A binder for this site on the recombination protein NinB has to satisfy a chemically mixed surface. Aromatic and aliphatic side chains lie among charged residues and accessible backbone groups, so burying nonpolar area risks taking polar atoms away from water without giving them a new partner. The binder considered here is a helical miniprotein of 65 residues. All structures and outcomes are computed, and none has been tested by experiment.

Target sequence: MANNKKHYIIDSLDKTKNVFKLAYLFATQLATNEAVEVIVRPAKAKRTLEQNSKMWAMLTDLSNQKQWVVNGVLQKITPTDWKDLLTASLHQEMRVAEGISGGIVLLGRRTSRMTVKEMSDLIELMHSFGAENGIKWSAREYDFIYWSEAA

Starting binder sequence: MSAEELRAIARSIVEELLRMTPPGDEEERAYYERLRAQVEASTNPLTLDQFIFLLKVQLFRARRR

Predicted starting complex, target first:
């Protein structure tokens, strides 16, 4: 199934007409099947989008290559679980206890929103962690500009 | 590695963190003291390995100040 959501960015006024031409073509294609919602809102900075994409690619690499003890058993946890664990630890929001079967049980609350600095800190932490644990990172650090998600 | 070897590693890291904590920062000191107490009480190598992970995150955090 084709991607039913796209994000178009107008980062300067001289791009406005071309961006709306592309959005018009996409919206028209979708409208043949169902009602289409168009949202215009202030964009997040391009750097923020690039960092977010890099962060999730790295969390996915971590999820696929490193396990965590849950209920006494070493197992794969999701990229979202890794994000929650690492961000709670960075903010010292994590309270921990030893589980009945061993391992650490998280007692803290999940964080749902990250600033640009927090994303940068998490990316740096994962690079440092990966170097110690042999993690292979799939995304090139400086080429994230070309990884846009057609939503 | 044995639980005792893992505990020694974790102990070394938490002592470094305590050494790095200024005397006036009582909340941060209390946080590390709680982690130290949990490390010393644990007998499970899996738990101790995960404590080492958490303590290394704290080292990362402390070095960036």
């Amino acid at each position: 199934m084709a991607n039913n959501k796209k994000h178009y960015i107008i980062d300067s006024l001289d791009k406005t007409k071309n961006v709306f031409k592309l959005a018009y073509l996409f919206a028209t294609q979708l409208a043949t099947n169902e009602a289409v919602e168009v949202i215009v809102r202030p964009a997040k900075a391009k750097r923020t989008l690039e960092q977010n994409s890099k962060m999730w690619a790295m969390l996915t690499d971590l999820s696929n290559q490193k396990q965590w003890v849950v209920n006494g058993v070493l197992q794969k946890i999701t990229p979202t679980d890794w994000k929650d664990l690492l961000t709670a630890s960075l903010h010292q929001e994590m309270r921990v206890a030893e589980g009945i079967s061993g391992g650490i049980v998280l007692l803290g609350r999940r964080t749902s929103r990250m600033t640009v600095k927090e994303m940068s800190d998490l990316i740096e932490l994962m690079h440092s962690f990966g170097a110690e644990n042999g993690i292979k990172w799939s995304a090139r650090e400086y080429d994230f500009i070309y990884w846009s998600e057609a939503a | 590695m044995s639980a005792e070897e893992l505990r020694a590693i974790a102990r070394s890291i938490v002592e470094e963190l305590l050494r790095m904590t200024p005397p006036g920062d009582e909340e941060e000191r209390a946080y590390y003291e709680r982690l130290r107490a949990q490390v010393e009480a644990s007998t499970n190598p899996l738990t101790l390995d995960q404590f080492i992970f958490l303590l290394k995150v704290q080292l990362f955090r402390a070095r960036r100040r």

Throughout, binder residues are identified by position, while labels such as W68 always denote the target. The binder's third helix lays F at positions 51, 53 and 60, L at 54 and V at 57 against nonpolar target side chains, and its second helix reaches Q92 and V96. Each candidate is made from, and compared with, the working design, meaning the best so far.

## Candidate 1: positions 54 and 60

Swapping L to V at position 54 and F to M at position 60 is expected to reduce affinity sharply. The original L rests against V96 and I104, and the F against L90, E124 and L125. The candidate cannot be placed reliably on the target, so its contacts offer no explanation. The starting sequence remains the working design.

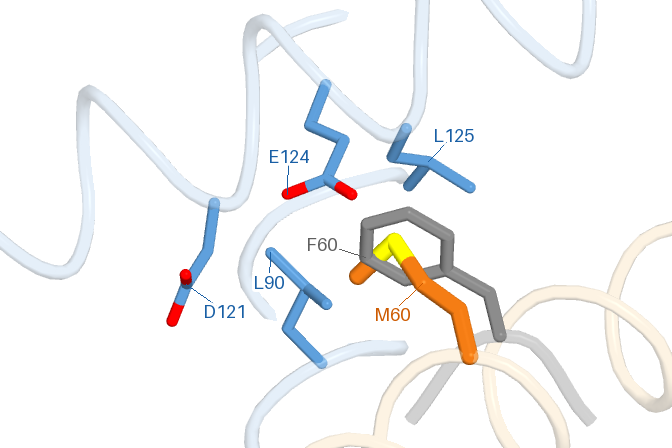
F to M at position 60 near the target's L90, E124 and L125, with the old side chain gray, the new one orange and target residues blue. Throughout, dashed lines are the polar contacts of just the one model drawn; the discussion ignores those that don't recur across predictions.

## Candidate 2: positions 27 and 60

With E to R at position 27 and F to W at position 60, the binder comes out ahead in the prediction. Neither residue at 27 engages the target consistently. At 60, the larger indole keeps the contacts with L90, E124 and L125 and extends to D121, while the Q at 38 settles against V96. The broader ring is the likelier cause, although it is not tested alone. Both swaps enter the working design.

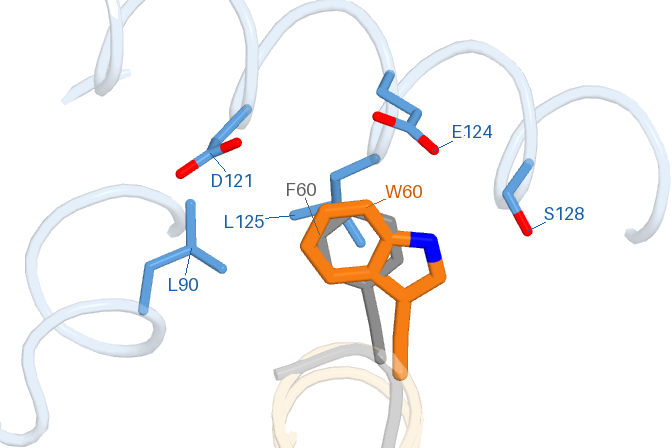
F to W at position 60, with the target's L90, D121, E124 and L125.

## Candidate 3: positions 28, 54 and 56

E to I at position 28, L to A at 54 and K to H at 56 together underperform badly in silico. Position 28 only grazes Q92 either way. The L at 54, which in the working design lies against M94, shrinks to a methyl group that scarcely reaches it, and position 56 loses a marginal contact with E132. Hydrogen bonds from positions 32 and 47 also disappear, suggesting a general loosening.

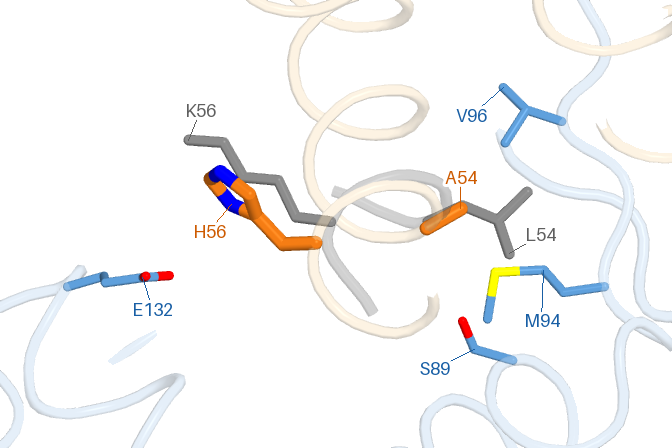
L to A at position 54 and K to H at 56, near the target's S89, M94 and E132.

## Candidate 4: positions 58 and 64

Changing Q to R at position 58 and R to S at 64 is computed to be unfavorable. The R at 58 still bonds to the backbone of S89 but gives up the amide's hydrogen bonds to the S89 side chain and Q92. At 64, the short, neutral S cannot maintain the salt bridges to D121 and E124. Either loss could account for the result.

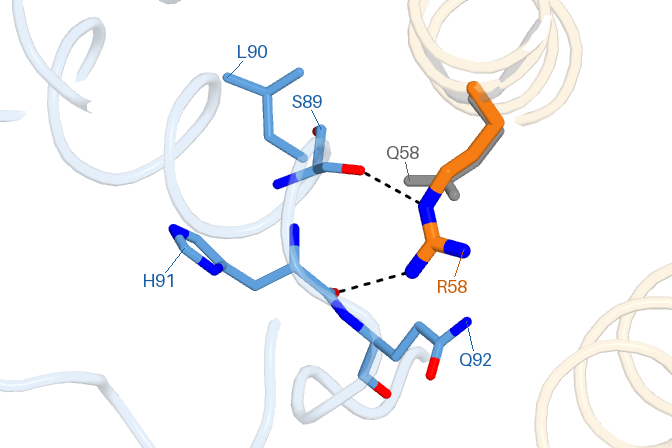
Q to R at position 58, beside the target's S89 and Q92.

## Candidate 5: positions 35, 51 and 54

The combination of L to I at position 35, F to H at 51 and L to Y at 54 is expected to hurt considerably. Position 35 loses its faint contact with V96, and the smaller, more polar H at 51 keeps V96 but leaves I104. The Y at 54 adds S89 to M94, yet hydrogen bonds to E98 and the V96 backbone vanish elsewhere. Its bulk may prevent neighboring residues from seating closely.

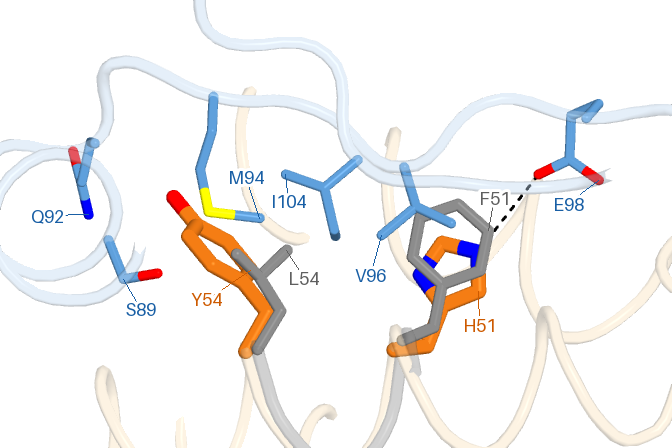
L to Y at position 54 and F to H at 51, among the target's S89, M94, V96 and I104.

## Candidate 6: positions 31, 38 and 42

This candidate carries Y to R at position 31, Q to V at 38 and S to A at 42, and it falls far behind in the prediction. The R gains a hydrogen bond to the backbone of Q92. However, V and A lack polar side chains, so the bonds to the V96 backbone and E98 go, as does the bond from position 32 to Q92. The gain apparently cannot offset these losses.

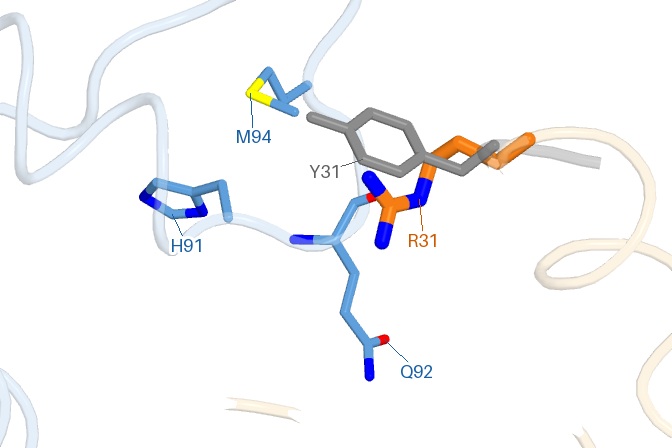
Y to R at position 31, near the target's Q92 and M94.

## Candidate 7: positions 60 and 64

W to Y at position 60, paired with R to F at 64, is expected to reduce affinity. Where W spans L90, D121, E124 and L125, Y retains only L125. The uncharged F at 64 drops the salt bridges and finds no substitute. Aromatic character alone seems insufficient beside this acidic stretch of the target.

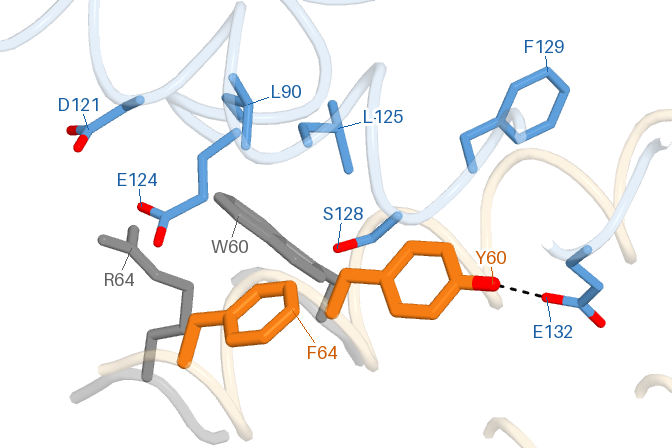
W to Y at position 60 and R to F at 64, facing the target's D121, E124 and L125.

## Candidate 8: positions 51, 53 and 61

Introducing F to W at positions 51 and 53, with R to Q at 61, underperforms in silico. The indole at 51 adds M94 to V96 and I104, while that at 53 trades F129 for K66. The shorter Q at 61 still touches L90 but loses both the bond to its backbone and the contact with Q92. The added ring surface may not repay the lost polar anchoring.

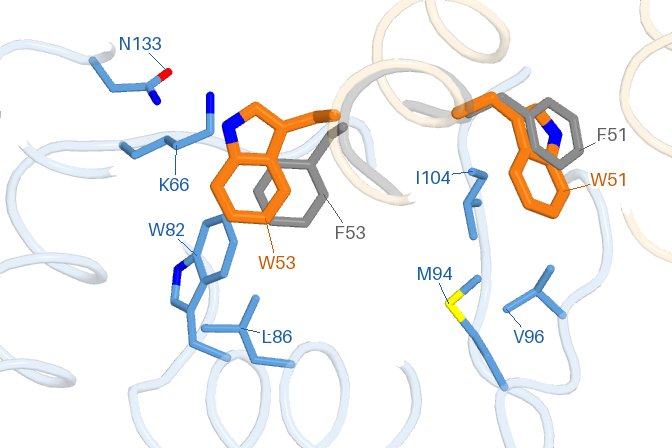
F to W at positions 53 and 51, with the target's K66, W82, L86, M94, V96 and I104.

## Candidate 9: positions 58 and 60

Q to L at position 58 with W to H at 60 is computed to be highly unfavorable. No dependable bound arrangement emerges, so the new contacts are unknown. On chemical grounds, L cannot reproduce the hydrogen bonds to S89 and Q92, and H offers L90 and L125 much less nonpolar surface than W.

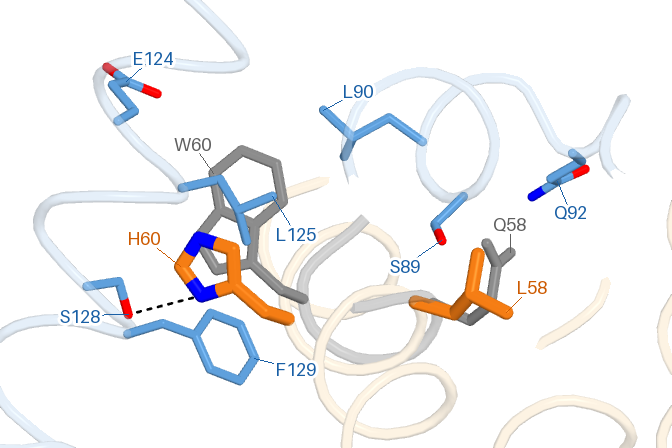
W to H at position 60 and Q to L at 58, near the target's S89, L90, Q92 and L125.

## Candidate 10: positions 35, 44 and 54

The swaps L to F at position 35, N to Q at 44 and L to I at 54 come out behind in the prediction. Positions 35 and 44 contribute little before and less afterward. The I at 54 reaches W68 and S89 as well as M94, but hydrogen bonds to E98 and the V96 backbone lapse elsewhere. Branching close to the backbone may suit this helix poorly, though the contacts do not establish it.

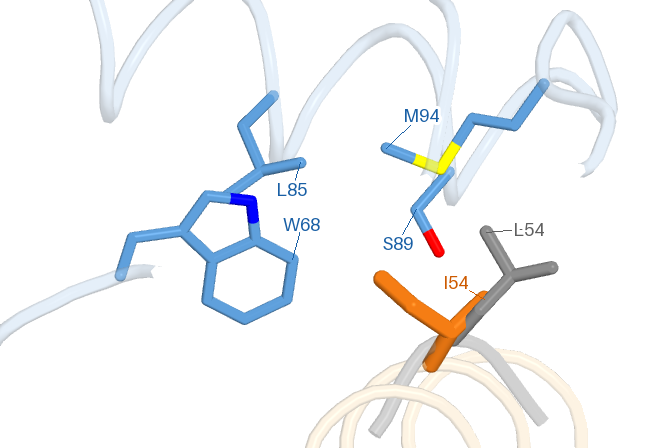
L to I at position 54, among the target's W68, S89 and M94.

## Candidate 11: positions 28, 47 and 51

Taken together, E to Q at position 28, T to Y at 47 and F to I at 51 are expected to hurt. Position 28 gains a hydrogen bond to Q92. The Y at 47 exchanges bonds to E98 and the G103 backbone for one to the A97 backbone, and lies across V96, G102 and G103. The I at 51 loses I104. With gains and losses so mixed, no single cause stands out.

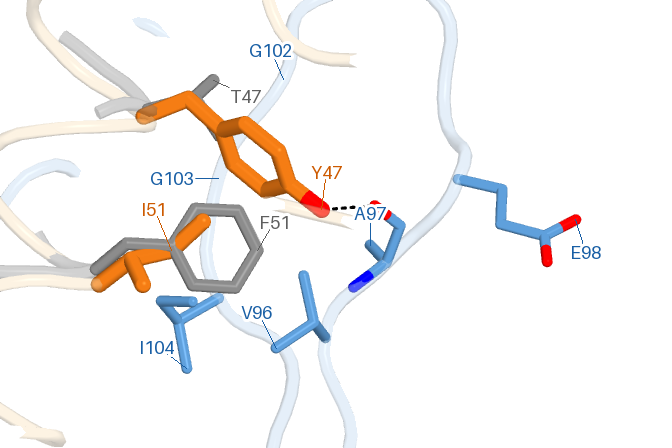
T to Y at position 47 and F to I at 51, along the target's V96, A97, E98, G103 and I104.

## Candidate 12: positions 57 and 60

A large reduction in affinity is expected from V to A at position 57 and W to H at 60. Both smaller side chains keep L125 but withdraw from L90, and H also leaves D121 and E124. Lying about a helical turn apart, these positions probably form a shared nonpolar cover for L90, which the swaps thin out.

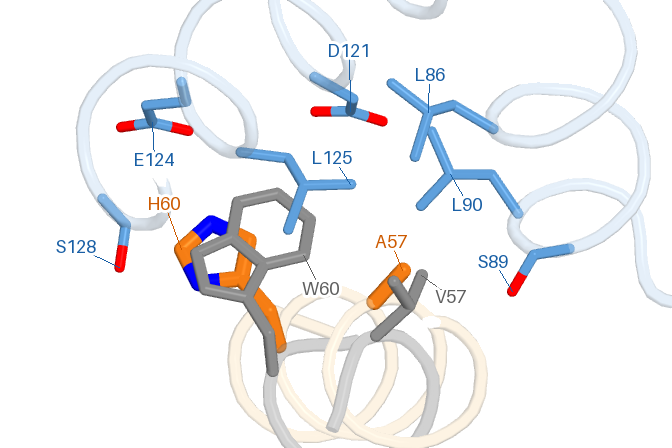
W to H at position 60 and V to A at 57, opposite the target's L90 and L125.

## Candidate 13: positions 31, 38 and 50

With Y to F at position 31, Q to Y at 38 and Q to L at 50, the design underperforms by a wide margin in silico. Position 31 still meets Q92, and position 38 touches V96 without bonding to its backbone. The L at 50 keeps only W68, forfeiting contact and backbone hydrogen bonds with V69 and I104. Those backbone groups plausibly need a polar partner.

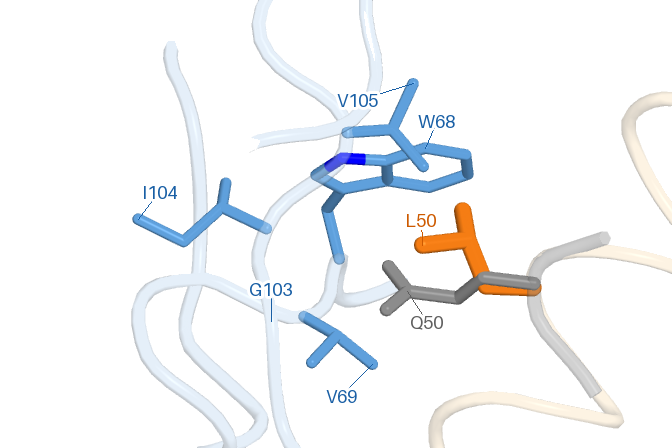
Q to L at position 50, near the target's W68, V69 and I104.

## Candidate 14: positions 28, 53 and 58

E to S at position 28, F to W at 53 and Q to M at 58 are jointly computed to be unfavorable. The S bonds to Q92, but the M merely leans on S89, without the amide's hydrogen bonds. As in candidate 8, W at 53 gains K66 and loses F129, hinting that the smaller ring fits this pocket better.

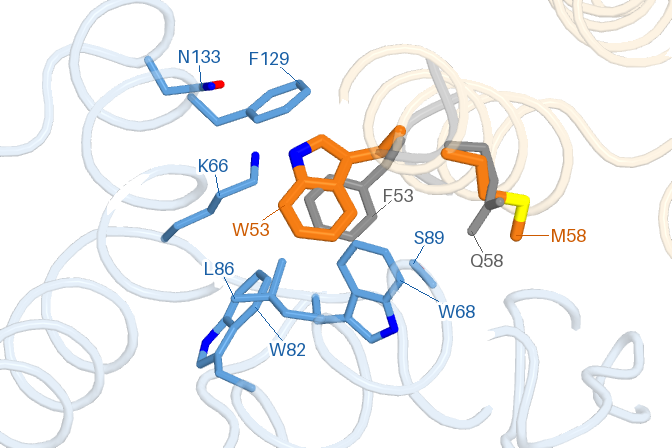
F to W at position 53 and Q to M at 58, with the target's K66, W82, S89 and F129.

## Candidate 15: positions 47, 50 and 51

Swapping T to I at position 47, Q to N at 50 and F to L at 51 is expected to enhance affinity. The I leaves E98 and G103 for I100 and S101, the L at 51 moves from V96 and I104 to I100, and position 54 now meets W68 and I100. The shorter N releases I104 but keeps W68 and the bond to the V69 backbone. An aliphatic cluster around I100 seems to outweigh the hydrogen bonds surrendered, including those from positions 38 and 42. No swap can be credited alone, and all are carried into the working design.

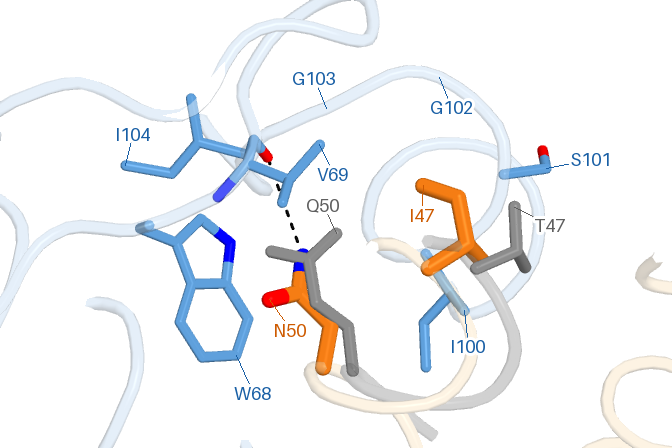
Q to N at position 50 and T to I at 47, beside the target's W68, V69, I100 and S101.

## Candidate 16: positions 50 and 64

N to F at position 50 and R to D at 64 leave the binder far behind in the prediction. The F touches W68, L85, M94, V96 and L106, but loses the V69 backbone bond. The D abandons the salt bridges and presumably is repelled by D121 and E124. The binder shifts on the target and position 53 leaves K66 and W82, so the ring's new contacts may reflect displacement more than improved fit.

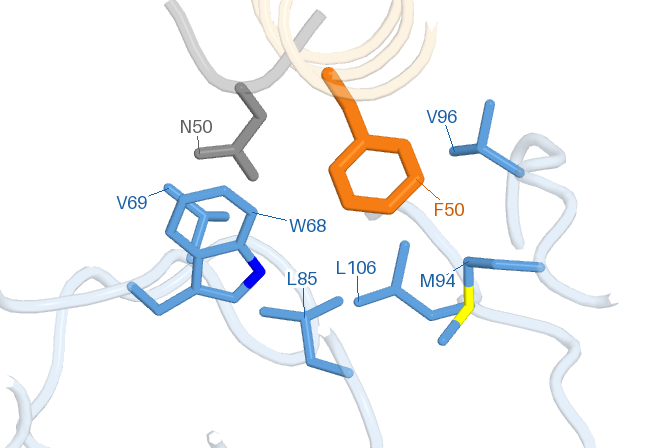
N to F at position 50, among the target's W68, V69, L85, M94 and V96.

## What the site asks of a binder

The best design is candidate 15, which has a confidently modelled interface and comes out far ahead of the start in the prediction. It retains R at position 27, I at 47, N at 50, L at 51 and W at 60.

Final binder sequence: MSAEELRAIARSIVEELLRMTPPGDERERAYYERLRAQVEASTNPLILDNLIFLLKVQLWRARRR

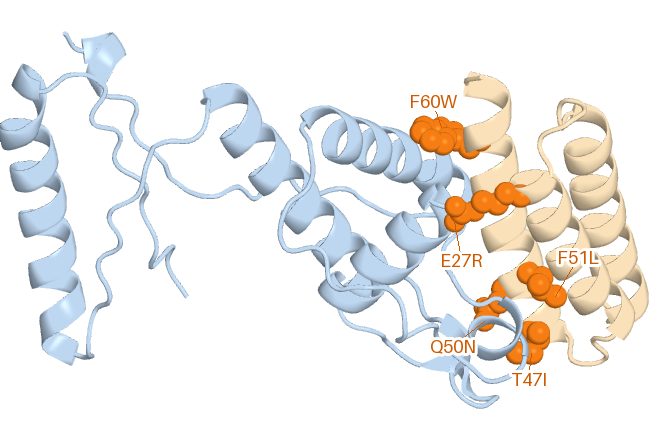
The final complex, with the target pale blue, the binder pale orange and side chains that differ from the start as orange spheres.

Because swaps always come in groups, preferences at individual positions are inferences. The predictions favor a nonpolar face on the third helix: aliphatic residues at 47, 51 and 54 around I100, F at 53 among W68, W82, L86 and F129, and V at 57 with W at 60 over L90 and L125.

They also favor specific polar partners along that face: an amide at 50 for the V69 backbone, Q at 58 for S89 and Q92, R at 61 for the L90 backbone, and positive charges at 56 for E132 and at 64 for D121 and E124. The Y residues at 31 and 32 add support at Q92.

The changes to avoid, according to the predictions, are shrinking positions 57 or 60, enlarging 53, replacing the L at 54, putting nonpolar side chains at 50 or 58, and neutralizing or reversing the charge at 64.